Q: The target is an Asp23/Gls24 family envelope stress response protein from Pseudarthrobacter, possibly just one domain: MTEALVPQPGRTQVPAGLAAQLQEAVLAVDGVSATYPARPLRQVMAAVAKEPVPHIDVVPSDDGLRVTARIGVAADNGPDVARSVAGAIRSHLAPQPVQVHVVIVTMAPSGNG

The starting antibody Fv, with heavy (HC) and light (LC) chains each numbered sequentially, is: VH: DVQLQESGPGLVKPSQSLSLTCSVTGYSITNNSHDNWIRQFPGNKLEWMGYINYQGIIYYNPSLKNRVSITRDTSKNQFFLKLNSVTAEDTARYYCTRTLDGGTYWGQGTLVTVSA VL: DIVMTQSQKFMSTSVGDRVSITCKASQNSFWFFAWYQQKPGQSPKLLIYSATKRHTGVPDRFTGSGSGTDFTLTINNMKSEDLADYFCQQAFPQHRTFGAGTKLELK

Modelled complex:
Amino acid sequence: MTEALVPQPGRTQVPAGLAAQLQEAVLAVDGVSATYPARPLRQVMAAVAKEPVPHIDVVPSDDGLRVTARIGVAADNGPDVARSVAGAIRSHLAPQPVQVHVVIVTMAPSGNG
Amino acid sequence: DVQLQESGPGLVKPSQSLSLTCSVTGYSITNNSHDNWIRQFPGNKLEWMGYINYQGIIYYNPSLKNRVSITRDTSKNQFFLKLNSVTAEDTARYYCTRTLDGGTYWGQGTLVTVSA
Amino acid sequence: DIVMTQSQKFMSTSVGDRVSITCKASQNSFWFFAWYQQKPGQSPKLLIYSATKRHTGVPDRFTGSGSGTDFTLTINNMKSEDLADYFCQQAFPQHRTFGAGTKLELK
């Protein structure tokens, strides 16, 4: 059931599958160990309802899209990884204008990578 | 400023591979953008073949995935197309293009004819 | 599989006219939609991205409009240099499907 959408107050729908494509692109960035749901409390409720919540939050905005990625980092320089994640998201969505917010949720040294 | 130039053989025999080079000036292929191959058939139909992004991650048109490969050489600021097992239906003008925030740049294109 | 349909392959027009070229997507394209112009002997050039935004250097007589599955490129005050092929494109990432094109010709 890929076309069924859950109504969200005050939001225009985005293409089905976009969040999953962005998650794949984010996970491919060197130094990213994981992605996390953007809304942790809603993730718990969605799991009870048997509805997956995408890890990348994609919301329409006045100028295009607003994208939030919550990531785990396995690297020595978390800010560099976050910048690379933002670049991957912008590259994937080009030429669309996009505002990208990257949140580092977990961090570990690169010695295990 | 930004220039993309396609090069390669203009004639390829059926069942062989088509190989093209895109040489880039005015930007680094490692900067925030992605570099595409697009072809235009006789009759003007356009087909996106795939791209390689600034990190080296590749996305292919699913209809071509088994035959196409895209690679790059960052030291030469070049990226490449290989299309295997060509037939006469692969005769087209092949373009390399750059896509970035708010824009797309196209090369002049190179005609490749597949004929015995 | 997204199909982009430009129902008119040819449109006859005159200098000064208001011209509207339409494109229909087989699935909702949201804002992932572009228009390209191709003059004889030239590479395609981006005119409109994100359905409505003009690429740098595109004259303001070109406007993009539409939502969902139905999109329109409008040329106000058509000029002789606007005689070209026009292609719509669904620009959804990784599936950049083009329409078959509409050729503008002089009446």

A: All structures and outcomes here are a model's predictions, plausible but untested by experiment.

Q: What does HC Y51R do in the first step? The CDR-H2 tyrosine only grazes target H92.

A: Computed binding goes down, and the model cannot place the antibody reliably. So faint a contact does not explain the loss. The starting design stays.

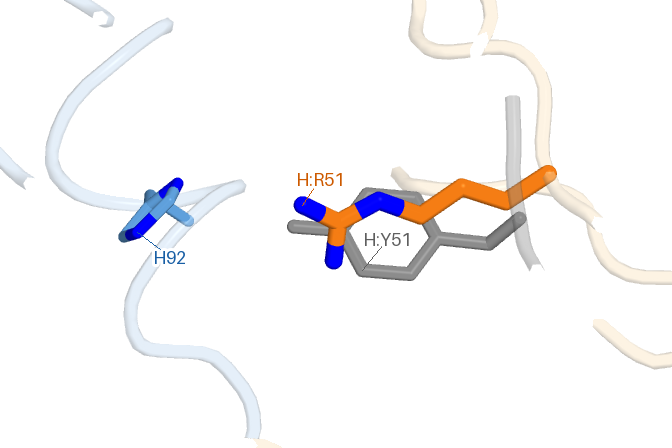
HC Y51R near target H92, with the old side chain gray, the new one orange and target residues blue. Only one of the repeated predictions is pictured each time, with dashes for its possible hydrogen bonds; the text goes by what most predictions agree on, which may be fewer bonds.

Q: What about HC Y59N with LC W31M/F32L? HC Y59 has no lasting contact. In CDR-L1, W31 rests on target P60 and L65, and F32 on target P15, L18, L65, L93 and Q96.

A: The set is predicted to be harmful, leaving no trustworthy pose. Removing two rings from a greasy patch may cost packing, but no single edit can be blamed.

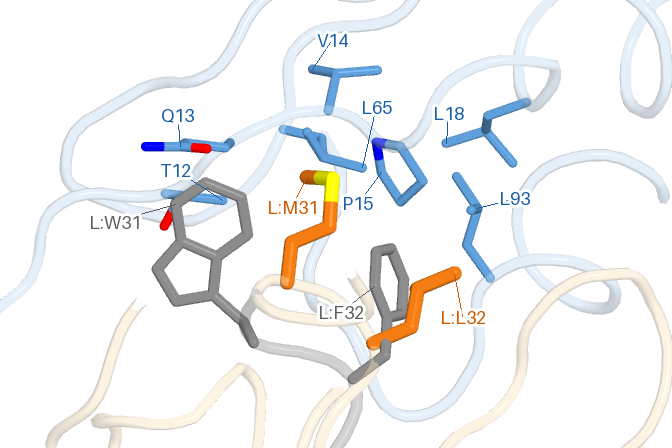
LC W31M/F32L beside target P15, L18, L65 and L93.

Q: And HC Y59F/D101E with LC K53R? HC D101, in CDR-H3, brushes target A94 through P97, and LC K53 brushes target D63.

A: This version is more likely to bind, by the model, and becomes the best design so far. HC E101 forms a salt bridge with target R90, LC R53 hydrogen-bonds to the target D63 backbone, and both lie against target P97. HC F59 still lacks a steady partner. Longer reach at the charged positions may explain the gain, though the edits are not separated.

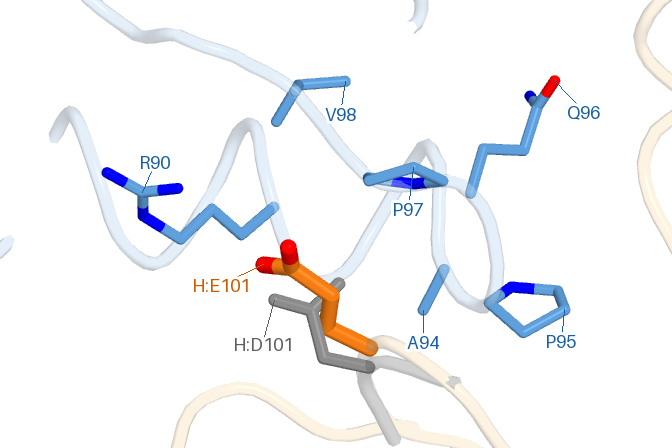
HC D101E with target R90 and P97.

Q: How does LC Y49Q/S50R fare? Framework Y49 covers target P95, Q96 and P97, while S50 hydrogen-bonds to target Q96.

A: Computed binding falls sharply, with no dependable pose. The pair removes both a flat surface suited to prolines and a compact hydrogen-bonding partner, and either could matter.

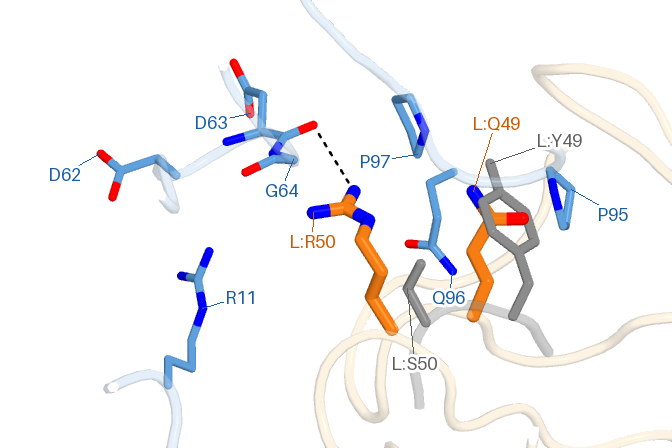
LC Y49Q/S50R near target P95, Q96 and P97.

Q: What of HC E101V with LC S50N? The glutamate pairs with target R90 and touches P97; the serine bonds to target Q96.

A: They are predicted to be very harmful, and the pose becomes uncertain. Valine cannot form a salt bridge, and asparagine may fit poorly in serine's place. Both edits are dropped.

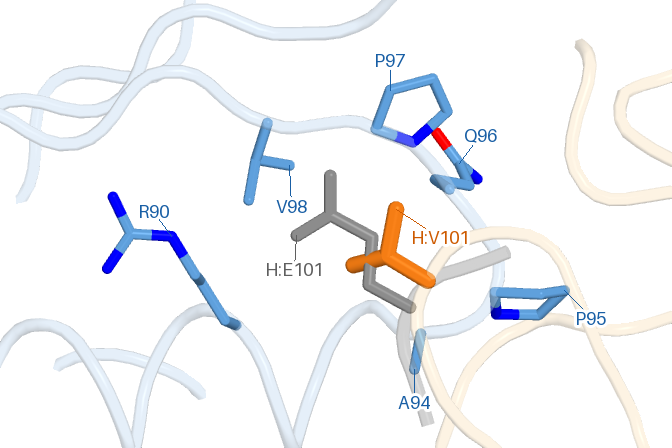
HC E101V near target R90 and P97.

Q: Next is LC A91Y, at a CDR-L3 alanine with no regular contact.

A: It is predicted to be harmless, but offers no clear gain and is not kept. The tyrosine lies on target P95 and Q96 and hydrogen-bonds to the latter, so added contacts need not improve a design.

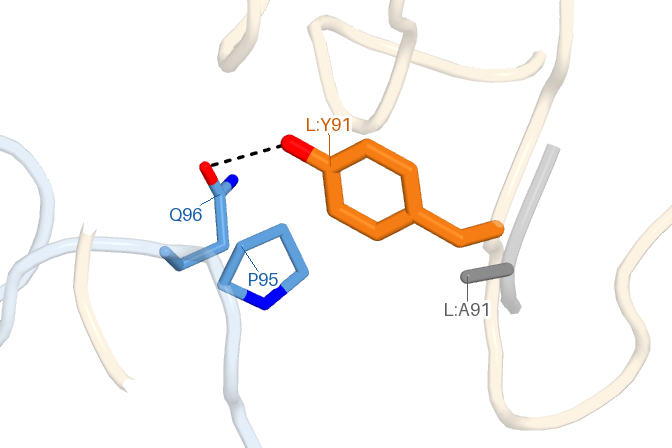
LC A91Y beside target P95 and Q96.

Q: What happens with HC E101F alone, replacing the partner of target R90?

A: Computed binding goes down. The ring rests on target Q96 and P97, but the salt bridge disappears, as does a backbone hydrogen bond from HC S33 to target S91. As with valine, this suggests that a greasy side chain is a poor substitute for the acid.

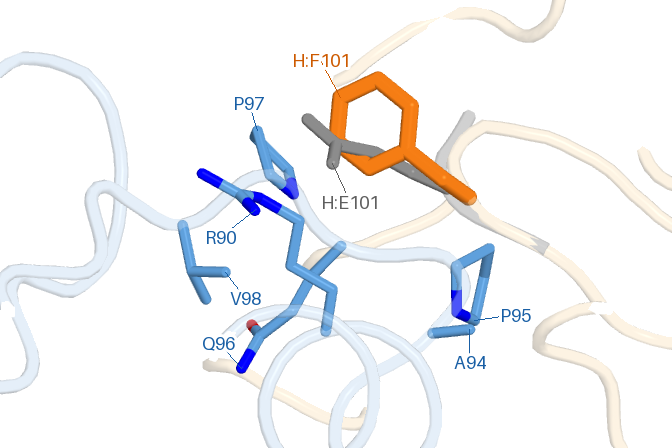
HC E101F with target R90, Q96 and P97.

Q: And HC H34Y/L100F with LC F30L? HC H34 hydrogen-bonds to the target S91 backbone, HC L100 skims target A94 and P95, and LC F30 skims target G10.

A: Computed binding hardly moves, so none is retained. HC Y34 leans on target S91 and bonds to the A94 backbone, apparently trading one bond for another. HC F100 remains marginal, and LC L30 finds no stable contact.

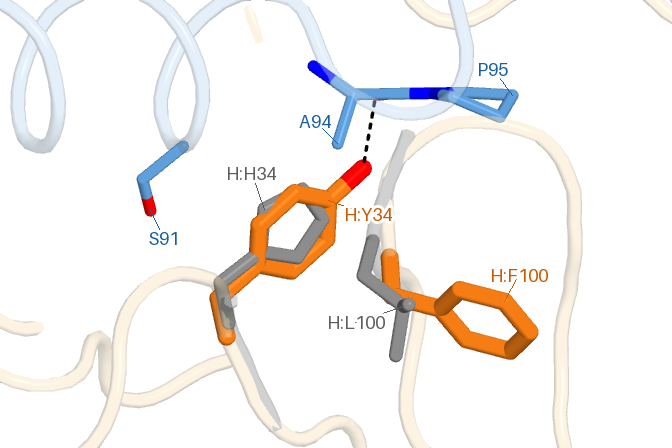
HC H34Y/L100F near target S91, A94 and P95.

Q: What does HC G103I do? This CDR-H3 glycine only just reaches target P95.

A: The antibody is much less likely to bind, by the model, and has no reliable placement. Neighboring HC G102 bonds backbone to backbone with target P95, so a branched side chain may crowd or distort this close approach.

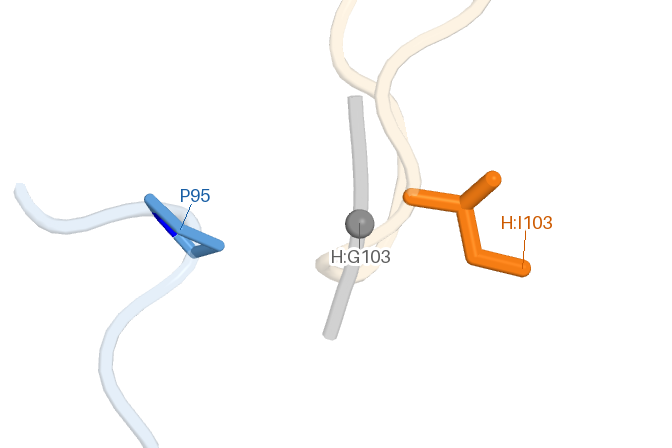
HC G103I next to target P95.

Q: How about HC N32R with LC N28K/Y49W? HC N32 sits against target G87, LC N28 grazes target Q13, and LC Y49 covers target P95 through P97.

A: Computed binding drops steeply. The pose shifts, and LC W49 loses the tyrosine's contacts. HC R32 stays on target G87, while LC K28 merely brushes target G10 and R11. Losing the cover over the prolines is a plausible cause, though it is not isolated.

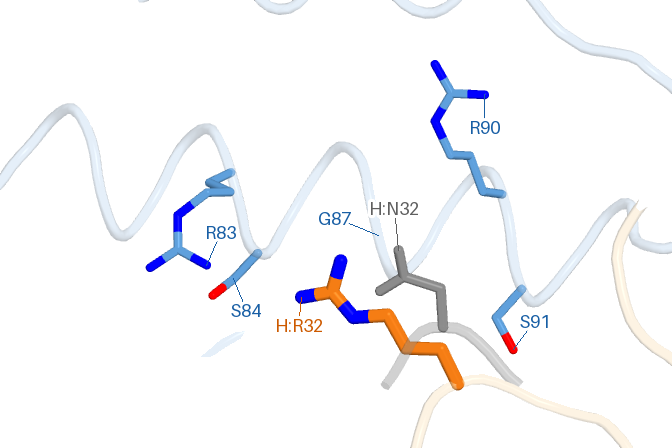
HC N32R near target G87, R90 and S91.

Q: What about LC W31T/F32M/A91Y? W31 now touches target V14, P60, G64 and L65, F32 touches target P15, L18, L93 and Q96, and A91 has no steady partner.

A: The combination is predicted to be helpful and is carried forward. LC T31 and Y91 both hydrogen-bond to target Q96, Y91 also covers P95, and LC M32 meets target L93 and Q96. The pose shifts, letting HC Y51 bond to target H92. Since LC A91Y alone is neutral, the CDR-L1 edits seem to contribute, perhaps by making room for the tyrosine. The two original rings are evidently replaceable in this combination.

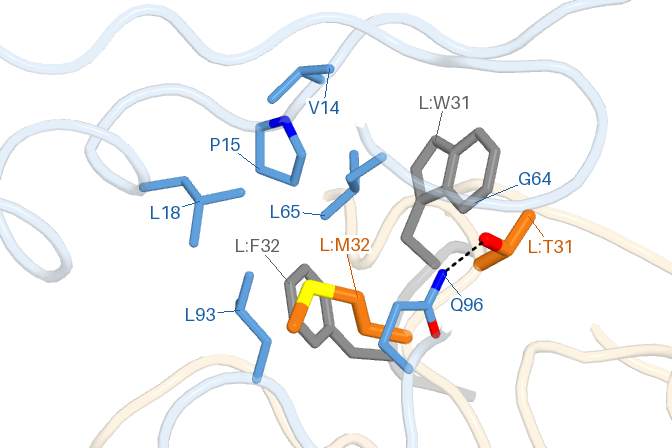
LC W31T/F32M with target L18, L65, L93 and Q96.

Q: And LC P93S? This CDR-L3 proline presses against target L18, Q21 and H92.

A: Computed binding goes up, making this the best design so far. Serine only brushes target Q21 and H92, while HC H34 and Y51 settle against target S91. The local contacts do not explain the gain; a freer loop may let the chains seat better.

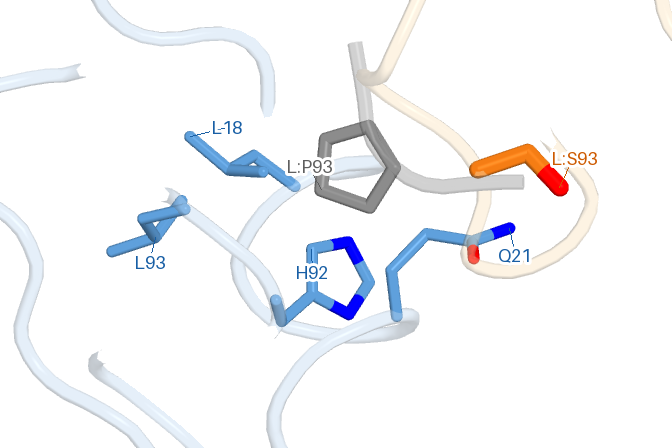
LC P93S near target L18, Q21 and H92.

Q: What does HC H34F/Y51W do? Both old residues touch target S91, and Y51 hydrogen-bonds to the target H92 backbone.

A: The pair is predicted to be strongly harmful. Both new rings touch target S91, and HC F34 reaches target A94, but the hydrogen bond goes, along with several LC contacts. Two bulkier residues together may push the antibody out of position.

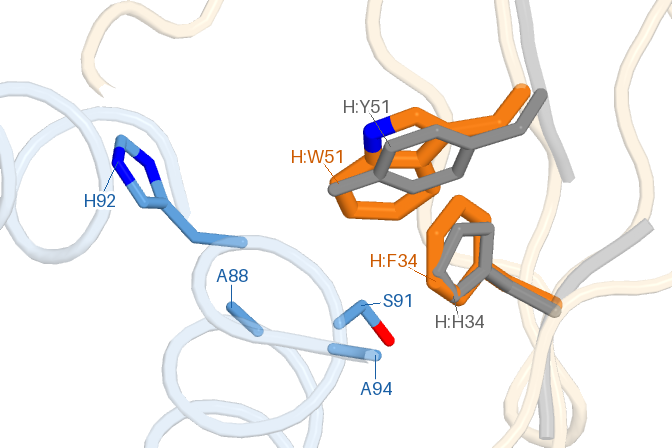
HC H34F/Y51W beside target S91, H92 and A94.

Q: Then HC S33A, at a CDR-H1 serine that now has no consistent contact?

A: That makes the antibody less likely to bind, by the model. The alanine's backbone bonds to target S91, but HC H34, Y51 and N53 lose contacts with that residue. The serine may help shape the loop, and it stays.

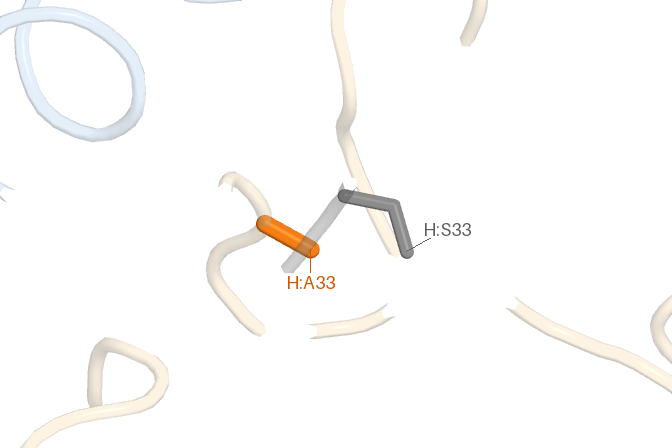
HC S33A, with no target residue close enough to draw.

Q: What of HC H34S/Y54F? H34 rests on target S91, and Y54 on target G87.

A: Computed binding rises, and both edits are kept. HC S34 still touches target S91, HC F54 spans target G87 and S91, and HC Y51 hydrogen-bonds to the target H92 side chain. Less bulk may let the loops sit closer to this helix, where glycine leaves a flat spot for a ring. Neither edit has separate credit.

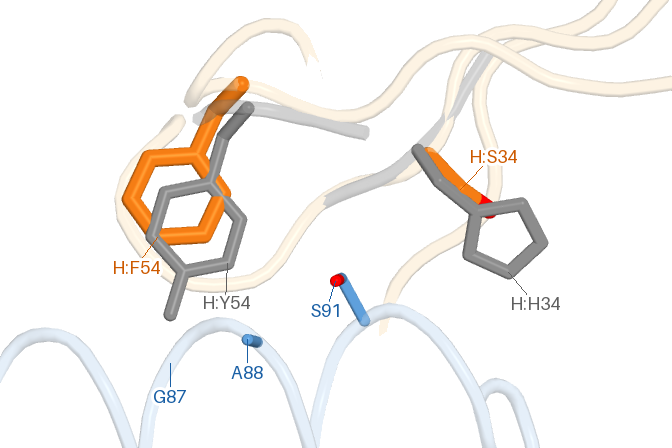
HC H34S/Y54F near target G87, A88 and S91, with the old binder laid onto the new pose.

Q: How does LC F30Y fare? The phenylalanine now lies on target V14 and P15.

A: It is predicted to be harmless, without real benefit, so phenylalanine stays. Tyrosine keeps only the target P15 contact, and its hydroxyl seems to add little.

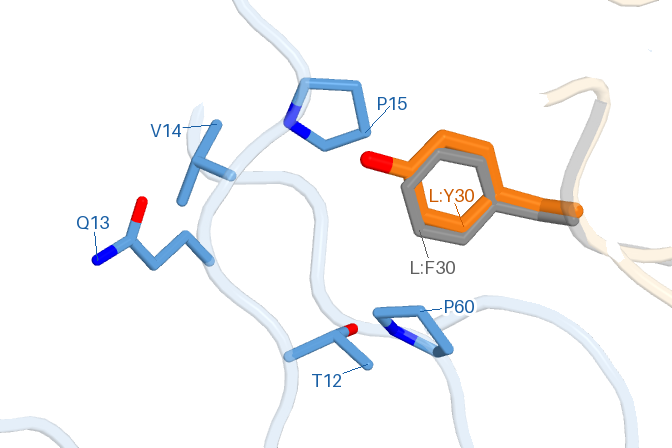
LC F30Y beside target V14 and P15.

Q: And HC N31S with LC F30Y/Y91W? HC N31 grazes target G87, LC F30 touches target V14 and P15, and LC Y91 covers target P95 and Q96, bonding to the latter.

A: Computed binding is about level, and the edits are not adopted. LC Y30 and W91 bond to the backbones of target Q13 and L93, respectively, while HC S31 has no lasting contact. Hydrogen bonds to target Q96 from LC positions 31 and 91 vanish, so gains and losses may cancel.

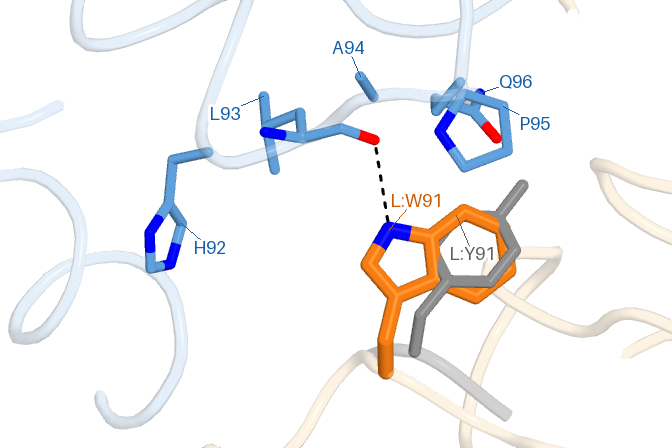
LC Y91W with target L93, P95 and Q96.

Q: Which design is best overall?

A: The one carrying HC H34S/Y54F/Y59F/D101E and LC W31T/F32M/K53R/A91Y/P93S. By the model, it is far more likely to bind than the start, and its interface is confidently predicted: VH: DVQLQESGPGLVKPSQSLSLTCSVTGYSITNNSSDNWIRQFPGNKLEWMGYINFQGIIFYNPSLKNRVSITRDTSKNQFFLKLNSVTAEDTARYYCTRTLEGGTYWGQGTLVTVSA VL: DIVMTQSQKFMSTSVGDRVSITCKASQNSFTMFAWYQQKPGQSPKLLIYSATRRHTGVPDRFTGSGSGTDFTLTINNMKSEDLADYFCQQYFSQHRTFGAGTKLELK

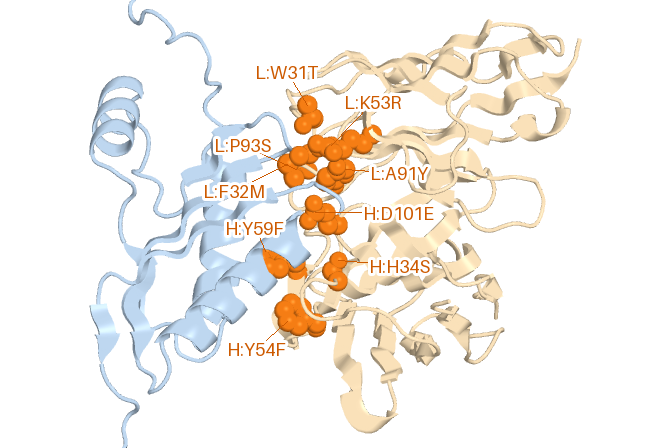
The final complex, with the target pale blue, the binder pale orange and changed side chains as orange spheres.

Q: What does this target want from a binder?

A: The predictions favor a close grip on the target's A94 to P97 loop: tyrosines at LC 49 and 91 over the prolines, hydrogen bonds to Q96 from LC T31, S50 and Y91, and glycines at HC 102 and 103. HC E101 and LC R53 flank target P97. Glutamate is preferred to a greasy residue there, although its salt bridge is absent from the final pose.

Along the target helix from S84 to H92, they favor small S34 and polar Y51, N53 and Q55 on the HC, with F54 over target G87. Toward the target's N-terminus, rings supply packing: LC F30 and F92 around target V14 and P15, and HC F59 against target Q21, E24 and A25. Serine is favored at HC 33 and LC 93 despite little direct contact.

The predictions argue against bulk at HC 103, arginine at HC 51, and enlarging HC 34 and 51 together. Replacing LC Y49 or S50 also looks risky, though that evidence comes only from combined edits.